Mutations in a minibinder against a Cyclophyllidea EF hand

The binder covers a broad, mostly helical surface of its target, an EF hand protein from Cyclophyllidea. At one end, near the target's N-terminus, leucines lie beside acidic side chains. From there the surface runs across a central helix to a largely hydrophobic patch in the C-terminal half. All structures and effects on binding described here are computed, and none has been measured.

Target sequence, which may be one domain of the protein: MAMKQLLLEFDSNKDGVLTLAELRQMSRDLCIPYEEFLKWTRTPWGEELTALPLDTVLECIKVFVTRQMNTKGARDLFKLADVDQSGKLSLAEIKRLLEASDYDIDDEELCAIFRRVDANRDGELDDKEFLDLVRYLIENK

Starting binder, with 89 residues and three helices: SRRVLRARRERGREMFFRALQFYFFAQFNGEAREILEEFIERYIEFIRALRRGDEEEAEEILEELEELKEELEEAIEEFAERVRRAFRQ

Folding the sequences together gives this model.
């Protein structure tokens, strides 16, 4: 909510779209490299957009934050939960971790995500697979 | 002056960047989420103060942002300790 209100501060005519100039100003004020926004201005059919919808800019910031900022956080959380230093977390350990948090997800949904990221089907996730799981949780709220 | 406003803008940008590093934990911790939301709301007022050239208001808001960042750091450390306790047994 507040992030969207912040982006609206850069939308001069309040039409729900940020121009390239507004994105450049946002890049300066938010310390997000302008190039991160430019990646989203190219359509699959080769056209370059001169503005981005607010929801697209929000997704851009989310992708940037996840890729650039949150990997350490996920690694630190993995280390806190991996008390036997096996390098892997079971589904039961991940459930315990989420119970210590305020993140709300039902068991069926969590199990489905776990199976999706558990590439070798051994019932445990390494730190890379755990990062994939938490990215999925963040993206699906 | 222009030099003062630029220095405050740069300090504010660094604080905003630091606060965003906690975005991950705010997805899992409601207190951190609330503090980060308040931080962003005050950052909007900071940008407005800079645009007005109001050096005194910008400095006051920077002090508030710094306090919110410290609160955010505390909330994250409390969350980390809660996780440690859950796995210590």
């Amino acid at each position: 909510m507040a992030m969207k209100q912040l982006l609206l501060e850069f939308d001069s005519n309040k039409d729900g779209v940020l121009t390239l100039a507004e994105l450049r100003q946002m890049s300066r004020d938010l310390c997000i490299p302008y190039e991160e926004f430019l990646k989203w201005t190219r359509t699959p059919w080769g056209e370059e957009l001169t503005a981005l919808p607010l929801d697209t800019v929000l997704e851009c910031i989310k992708v940037f934050v996840t890729r650039q900022m949150n990997t350490k956080g996920a690694r630190d959380l993995f280390k806190l939960a991996d008390v036997d230093q096996s390098g892997k977390l079971s589904l039961a350990e991940i459930k315990r971790l989420l119970e210590a948090s305020d993140y709300d997800i039902d068991d069926e949904e969590l199990c489905a995500i776990f199976r999706r990221v558990d590439a070798n089907r051994d019932g445990e996730l390494d730190d890379k697979e755990f990062l994939d799981l938490v990215r999925y949780l963040i993206e699906n709220k | 002056s222009r030099r003062v406003l630029r220095a405050r803008r740069e300090r504010g940008r660094e604080m905003f960047f630091r606060a965003l590093q906690f975005y991950f934990f705010a997805q899992f911790n409601g207190e951190a989420r609330e503090i980060l939301e308040e931080f962003i709301e005050r950052y909007i007022e900071f940008i407005r103060a800079l645009r007005r050239g109001d050096e005194e208001e910008a400095e006051e808001i920077l002090e508030e942002l710094e306090e919110l960042k410290e609160e955010l750091e505390e909330a994250i450390e409390e969350f980390a300790e809660r996780v440690r306790r859950a796995f210590r047994q």

Each design is made from the current lead and compared with it, beginning with the starting binder.

The first design changes binder glycine 30 to arginine and arginine 48 to tyrosine, both in helix 2. The Gly30 backbone hydrogen-bonds to target Asp102, and Arg48 forms a salt bridge with target Glu9. Predicted binding after these mutations is greatly reduced. Arg30 keeps the hydrogen bond and rests against Asp102, while Tyr48 touches Glu9 without pairing with its charge. Binder Glu37 also loses target Ala2, and binder Ile47 loses target Phe10. The missing salt bridge is a plausible cause, but either mutation could contribute. Neither is kept.

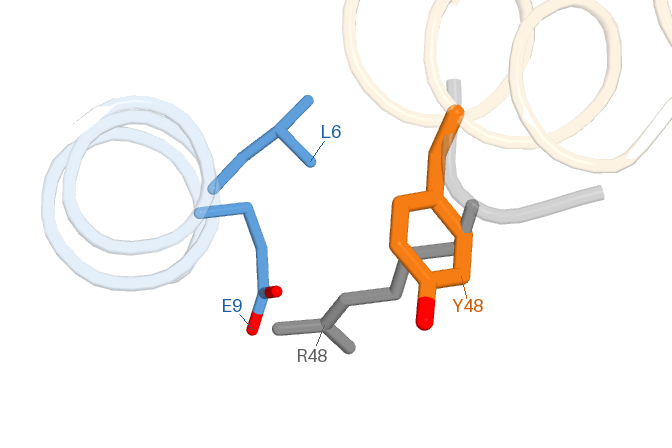
Arginine 48 to tyrosine, with the old side chain in gray, the new one in orange, and target Leu6 and Glu9 in blue. These views use one predicted model apiece and draw its polar contacts as dashes; the text counts only contacts that most of the models share.

In binder helix 1, glutamine 27 to histidine replaces a side chain that lies against target Ile138. This variant should bind about as well as the current lead. His27 meets the same isoleucine, suggesting that the contact does not need glutamine's amide. The lead keeps Gln27.

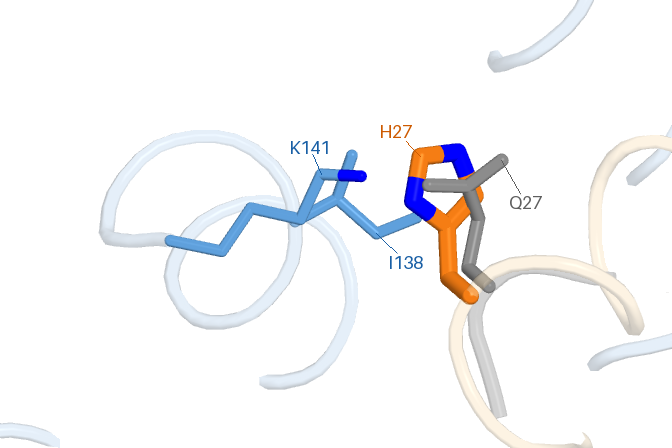
Glutamine 27 to histidine, with target Ile138 and Lys141.

The next design pairs binder glutamine 27 to glutamate with arginine 48 to alanine, at the contacts with target Ile138 and Glu9 respectively. With both in place, predicted binding falls sharply. Glu27 still touches Ile138, but Ala48 has no stable contact with the target, and binder Glu37 loses its hydrogen bond to target Ala2. Removing the positive charge beside Glu9 probably matters, although the new negative charge at position 27 may add to the cost. Both mutations are dropped.

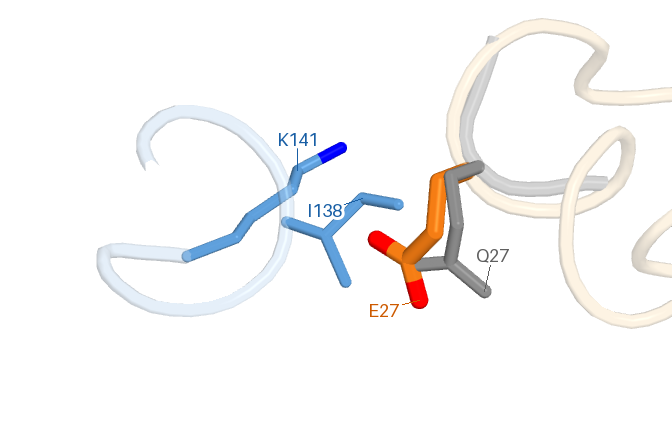
Glutamine 27 to glutamate, with target Ile138 and Lys141.

Tyrosine 43 to glutamate alters a residue in binder helix 2 that sits on target Leu6 and Leu30 and hydrogen-bonds to the backbone of target Asp29. Modelled binding goes down a long way, and Tyr43 stays. The variant cannot be placed reliably on the target, so its contacts are unknown. A likely explanation is that glutamate takes an aromatic surface away from the leucines and brings negative charge close to an aspartate.

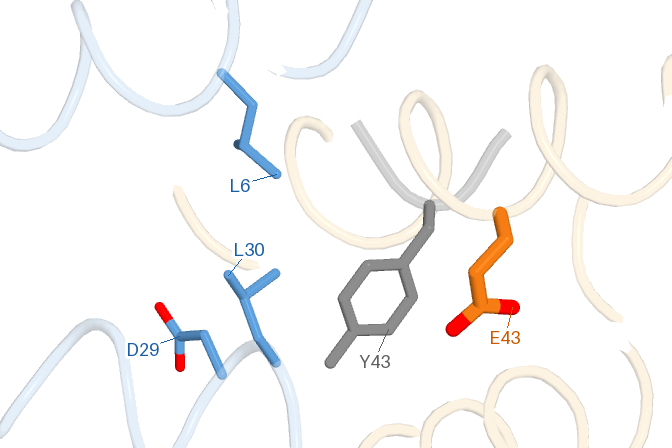
Tyrosine 43 to glutamate, with target Leu6, Asp29 and Leu30.

One position along the binder, isoleucine 44 to valine shortens a side chain that contacts target Gln5 and Leu6. In the calculations, this appears to compromise binding. Val44 keeps Leu6 and touches target Glu9 but no longer reaches Gln5, so it may cover this helix less fully. The lead keeps Ile44.

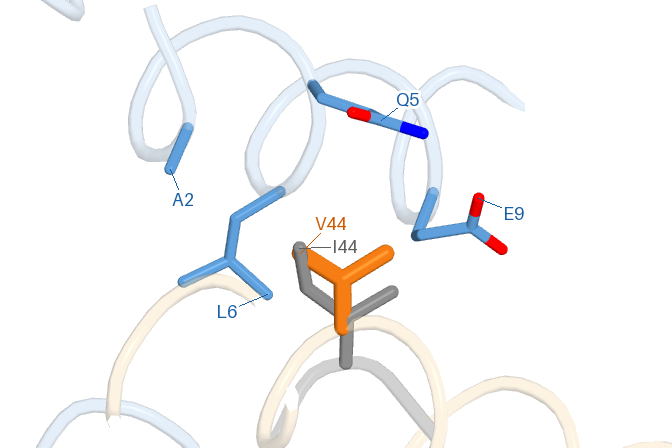
Isoleucine 44 to valine, with target Ala2, Gln5, Leu6 and Glu9.

Asparagine 29 to serine falls in the loop between binder helices 1 and 2, where Asn29 only grazes target Asp102. Predicted binding after this mutation is improved. Ser29 makes equally little contact, but binder Arg82 gains a salt bridge with Asp102. Meanwhile binder Phe28 loses its packing against target Ile138, and binder Glu37 its packing against target Ala2. The benefit may be indirect, with a smaller loop residue allowing the new charge pair to form. This design becomes the current lead.

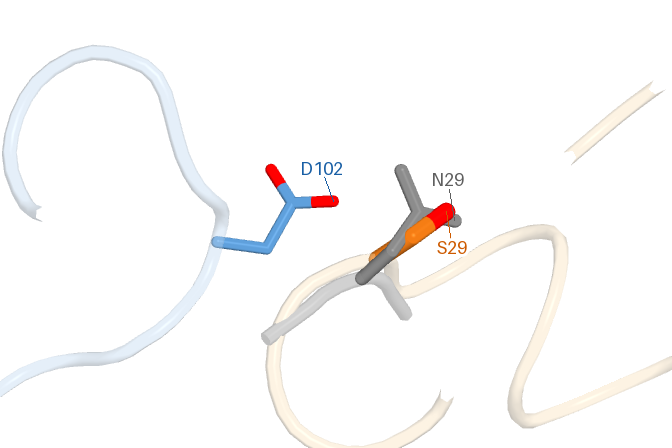
Asparagine 29 to serine, with target Asp102.

Phenylalanine 17 to methionine, in binder helix 1, replaces a ring that rests on target Cys31. The variant is expected to bind about as well as the current lead. Met17 only brushes target Cys31 and Met69, which suggests that close aromatic packing here contributes little. The lead keeps Phe17.

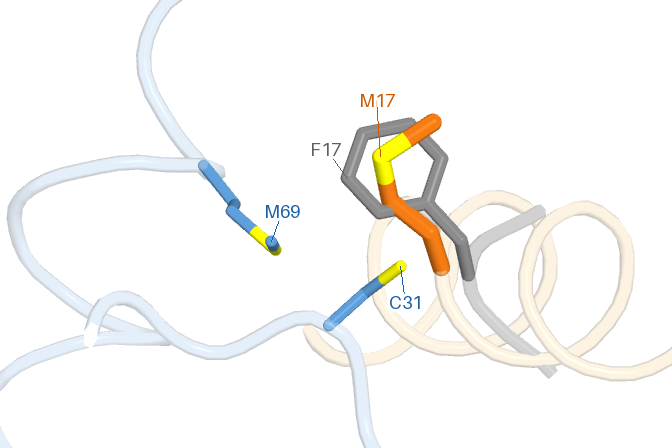
Phenylalanine 17 to methionine, with target Cys31 and Met69.

Another design combines binder serine 29 to leucine with tyrosine 43 to leucine. Ser29 lies at the edge of target Asp102, while Tyr43 contacts target Leu6, Leu30 and the Asp29 backbone. With both mutations in place, computed binding falls steeply, and no dependable model of the complex emerges. Leucine at position 43 is hydrophobic but lacks tyrosine's reach and hydroxyl. That would fit the result with glutamate there, though the loop mutation may also be responsible. Neither is carried forward.

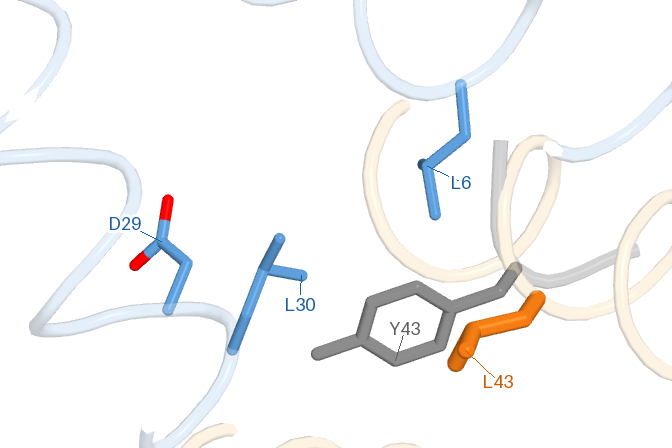
Tyrosine 43 to leucine, with target Leu6, Asp29 and Leu30.

Binder glutamine 27 to leucine puts a hydrophobic side chain at the contact with target Ile138. Predicted binding stays about where it was. Leu27 touches target Tyr103 and Lys141 as well as Ile138. However, binder Phe24 loses Ile138, and binder Phe28 trades target Val134 for Leu137. The packing seems to be redistributed with no net gain, and Gln27 stays.

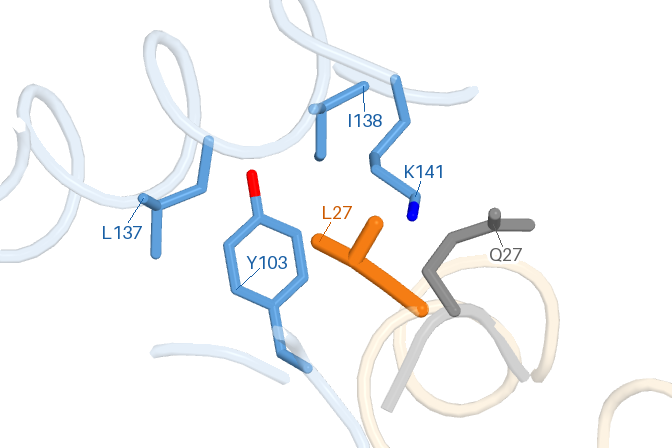
Glutamine 27 to leucine, with target Tyr103, Leu137, Ile138 and Lys141.

Binder arginine 48 to glycine changes, on its own, a residue that lies against target Glu9 and pairs with its charge. According to the calculations, this weakens binding. Gly48 makes no lasting target contact. Binder Glu37 regains its packing against target Ala2, but binder Arg13 and Phe17 lose theirs against target Asp29 and Cys31 respectively. The result supports a role for the salt bridge, although glycine may also destabilize the helix. Arg48 is retained.

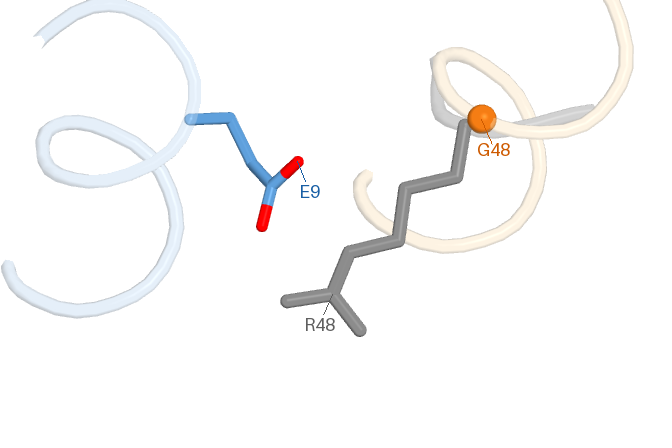
Arginine 48 to glycine, with target Glu9.

Glutamate 37 to leucine, in binder helix 2, replaces a residue that hydrogen-bonds to the backbone of target Ala2. Modelled binding after the mutation is reduced. Leu37 scarcely reaches Ala2, and binder Ile40 loses contact with target Met3. Leucine's side chain cannot accept a hydrogen bond, which probably accounts for the decline. The mutation is dropped.

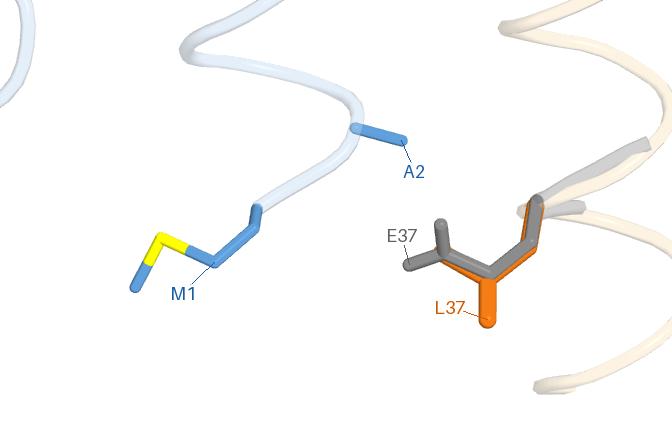
Glutamate 37 to leucine, with target Met1 and Ala2.

Binder glutamate 37 to methionine places a flexible, unbranched side chain at the same contact with target Ala2. This variant is predicted to bind less tightly than the current lead. Met37 makes only glancing contact with Ala2 and lacks the hydrogen bond, so length and flexibility appear to be no substitute for the carboxylate. The lead is unchanged.

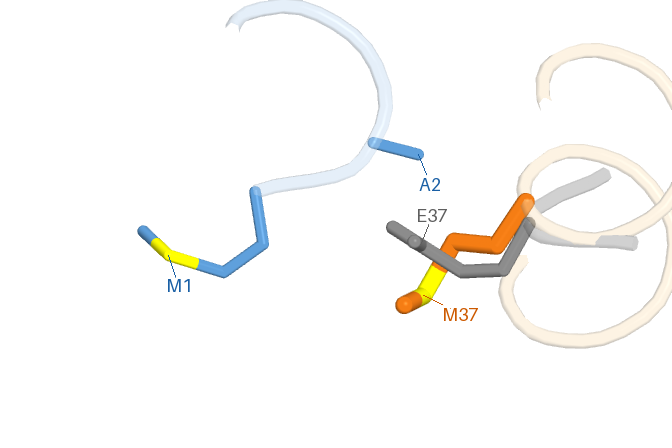
Glutamate 37 to methionine, with target Met1 and Ala2.

Binder glutamate 37 to serine offers the target's Ala2 backbone a small polar group instead. With serine in place, computed binding falls. Ser37 hardly contacts Ala2, and binder Tyr43 loses its packing against target Leu6. Serine can form hydrogen bonds but is probably too short here. Taken together, the substitutions suggest that this position needs both reach and an acceptor, and Glu37 stays.

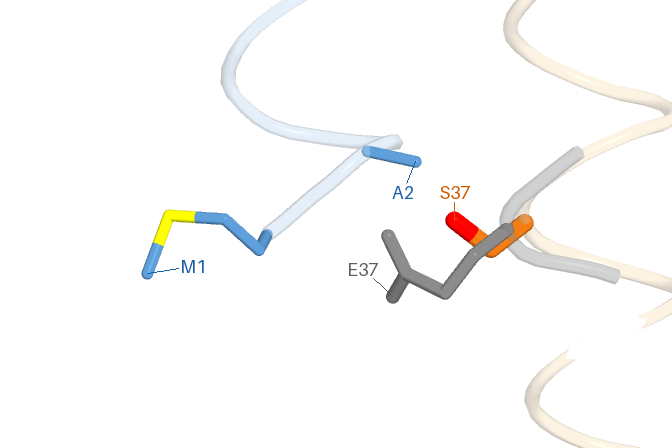
Glutamate 37 to serine, with target Met1 and Ala2.

Glutamine 21 to histidine changes a residue in binder helix 1 that lightly touches target Met69. Predicted binding holds roughly steady. His21 rests more fully against the methionine, but the added contact apparently counts for little. The lead keeps Gln21.

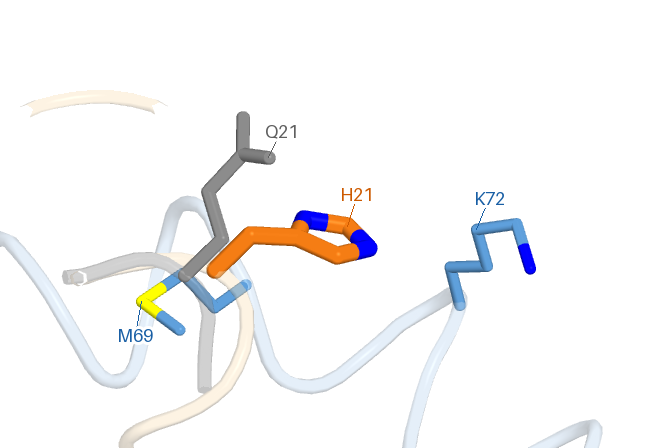
Glutamine 21 to histidine, with target Met69 and Lys72.

A turn further along that helix, phenylalanine 25 to tyrosine adds a hydroxyl to a binder ring lying over target Gly73. In the calculations, this appears to boost binding. Tyr25 covers the same glycine, whose lack of a side chain lets a ring approach the helix closely. No new hydrogen bond appears, and the contacts do not explain the gain. Tyr25 joins Ser29 in the current lead.

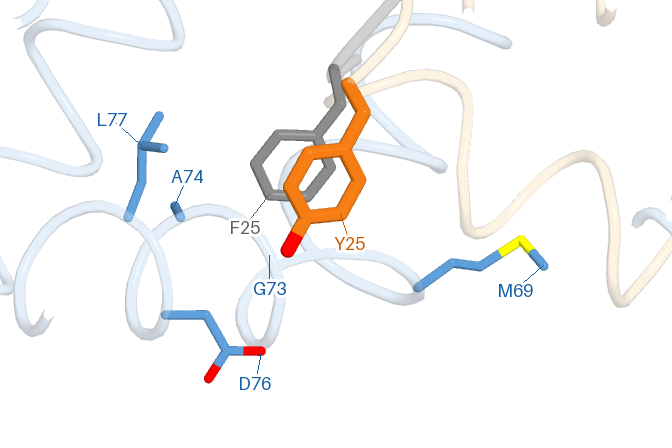
Phenylalanine 25 to tyrosine, with target Met69, Gly73, Ala74, Asp76 and Leu77.

In binder helix 3, alanine 80 to leucine enlarges a residue that just reaches the target's own Leu80. The variant is expected to bind about as well as the current lead. The new leucine only skims target Leu77 and Leu80, while the backbone of binder Phe24 gains a hydrogen bond to target Asn70. The extra bulk seems to find no snug fit, and Ala80 stays.

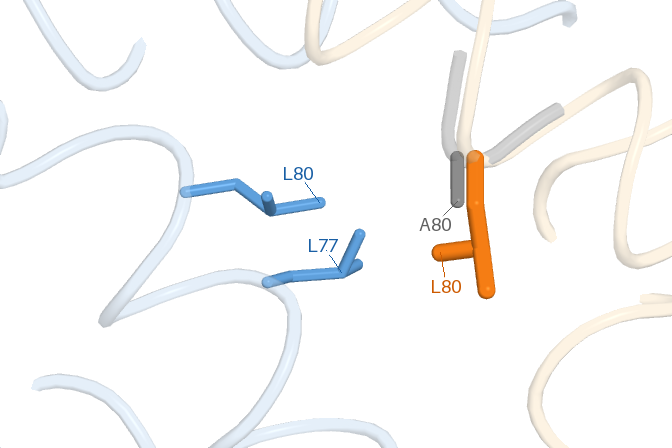
Binder alanine 80 to leucine, with target Leu77 and Leu80.

Binder glutamine 21 to asparagine shortens a side chain that, in the current lead, rests against target Met69. With asparagine in place, modelled binding stays about level. Asn21 keeps that contact, and binder Ala86 comes up against target Arg96. As with histidine, the position seems tolerant of a different polar side chain. The mutation is not kept.

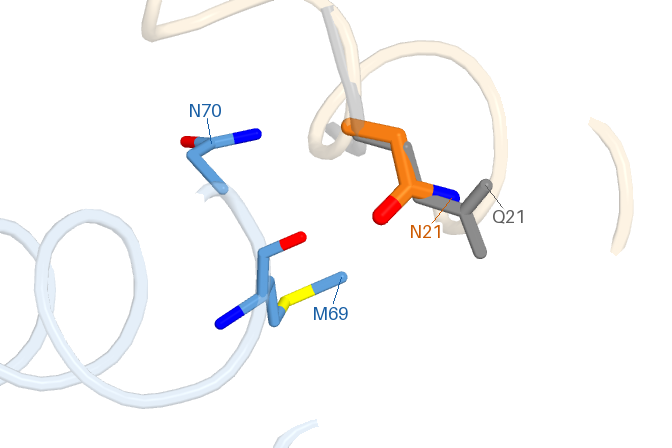
Glutamine 21 to asparagine, with target Met69 and Asn70.

The next design changes isoleucine 44 to arginine in binder helix 2 and alanine 86 to glutamate in helix 3. In the current lead, Ile44 contacts target Gln5, Leu6 and Glu9, while Ala86 only grazes target Arg96 and Ala100. Predicted binding goes up. Arg44 preserves the isoleucine's contacts and adds a salt bridge with Glu9. Glu86 forms a salt bridge and a backbone hydrogen bond with Arg96 and lies against Ala100. The backbone of binder Phe24 also hydrogen-bonds to target Asn70, and binder Ile47 shifts from target Phe10 to Asp29. Each new side chain meets an opposite charge, which plausibly explains the gain, but their contributions cannot be separated. Both are kept.

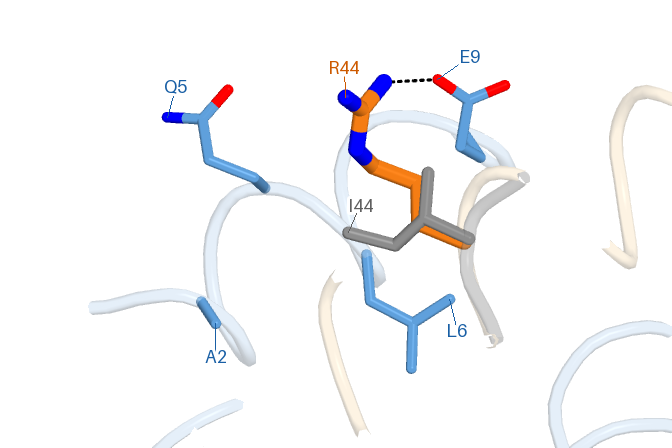
Isoleucine 44 to arginine, with target Ala2, Gln5, Leu6 and Glu9.

The best design overall carries asparagine 29 to serine, phenylalanine 25 to tyrosine, isoleucine 44 to arginine and alanine 86 to glutamate. It is predicted to bind far better than the starting binder, and its interface is modelled with confidence.

Final sequence: SRRVLRARRERGREMFFRALQFYFYAQFSGEAREILEEFIERYREFIRALRRGDEEEAEEILEELEELKEELEEAIEEFAERVRREFRQ

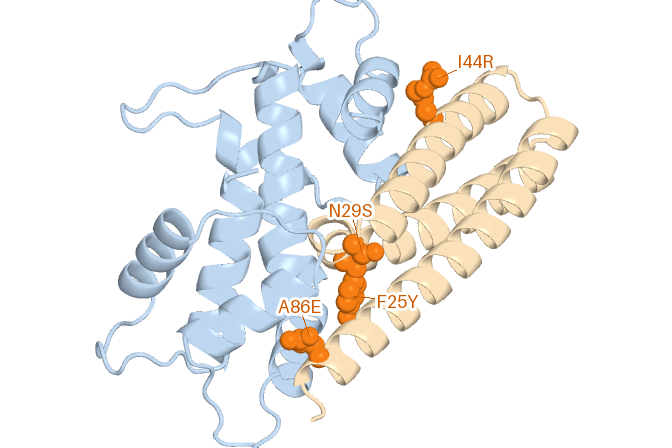
The whole final complex, with the target in pale blue, the binder in pale orange, and side chains that differ from the start as orange spheres.

Against this target, the predictions favor hydrophobic packing bordered by matched charges. Binder Phe24 and Phe28 cover the patch around target Leu77, Leu98 and Val134. Binder Phe79, Val83 and Phe87 extend that cover toward target Leu80 and Leu97, while binder Phe16 and Ile40 meet target Leu6. These positions are never mutated, so the case for nonpolar side chains there rests on modelled contacts alone. Among the varied binder positions, the predictions favor tyrosine at 43, where it offers both a ring and a hydrogen bond, along with tyrosine at 25 and serine in the loop at 29.

For the polar contacts, they favor binder arginines at 44, 48 and 51 around target Glu9, with the most direct evidence for Arg48. Binder Arg9 and Arg82 similarly pair with target Asp29 and Asp102. Glutamate is favored at binder position 37, where it reaches the target's Ala2 backbone, and at 86 opposite target Arg96, though Glu86 and Arg44 are supported only as a pair.

The predictions argue against removing Arg48, replacing Tyr43 with an acidic residue, trimming position 44 to valine, or making position 37 short or nonpolar. The single mutations at binder positions 17, 21, 27 and 80 change predicted binding little, even where they add contact with the target.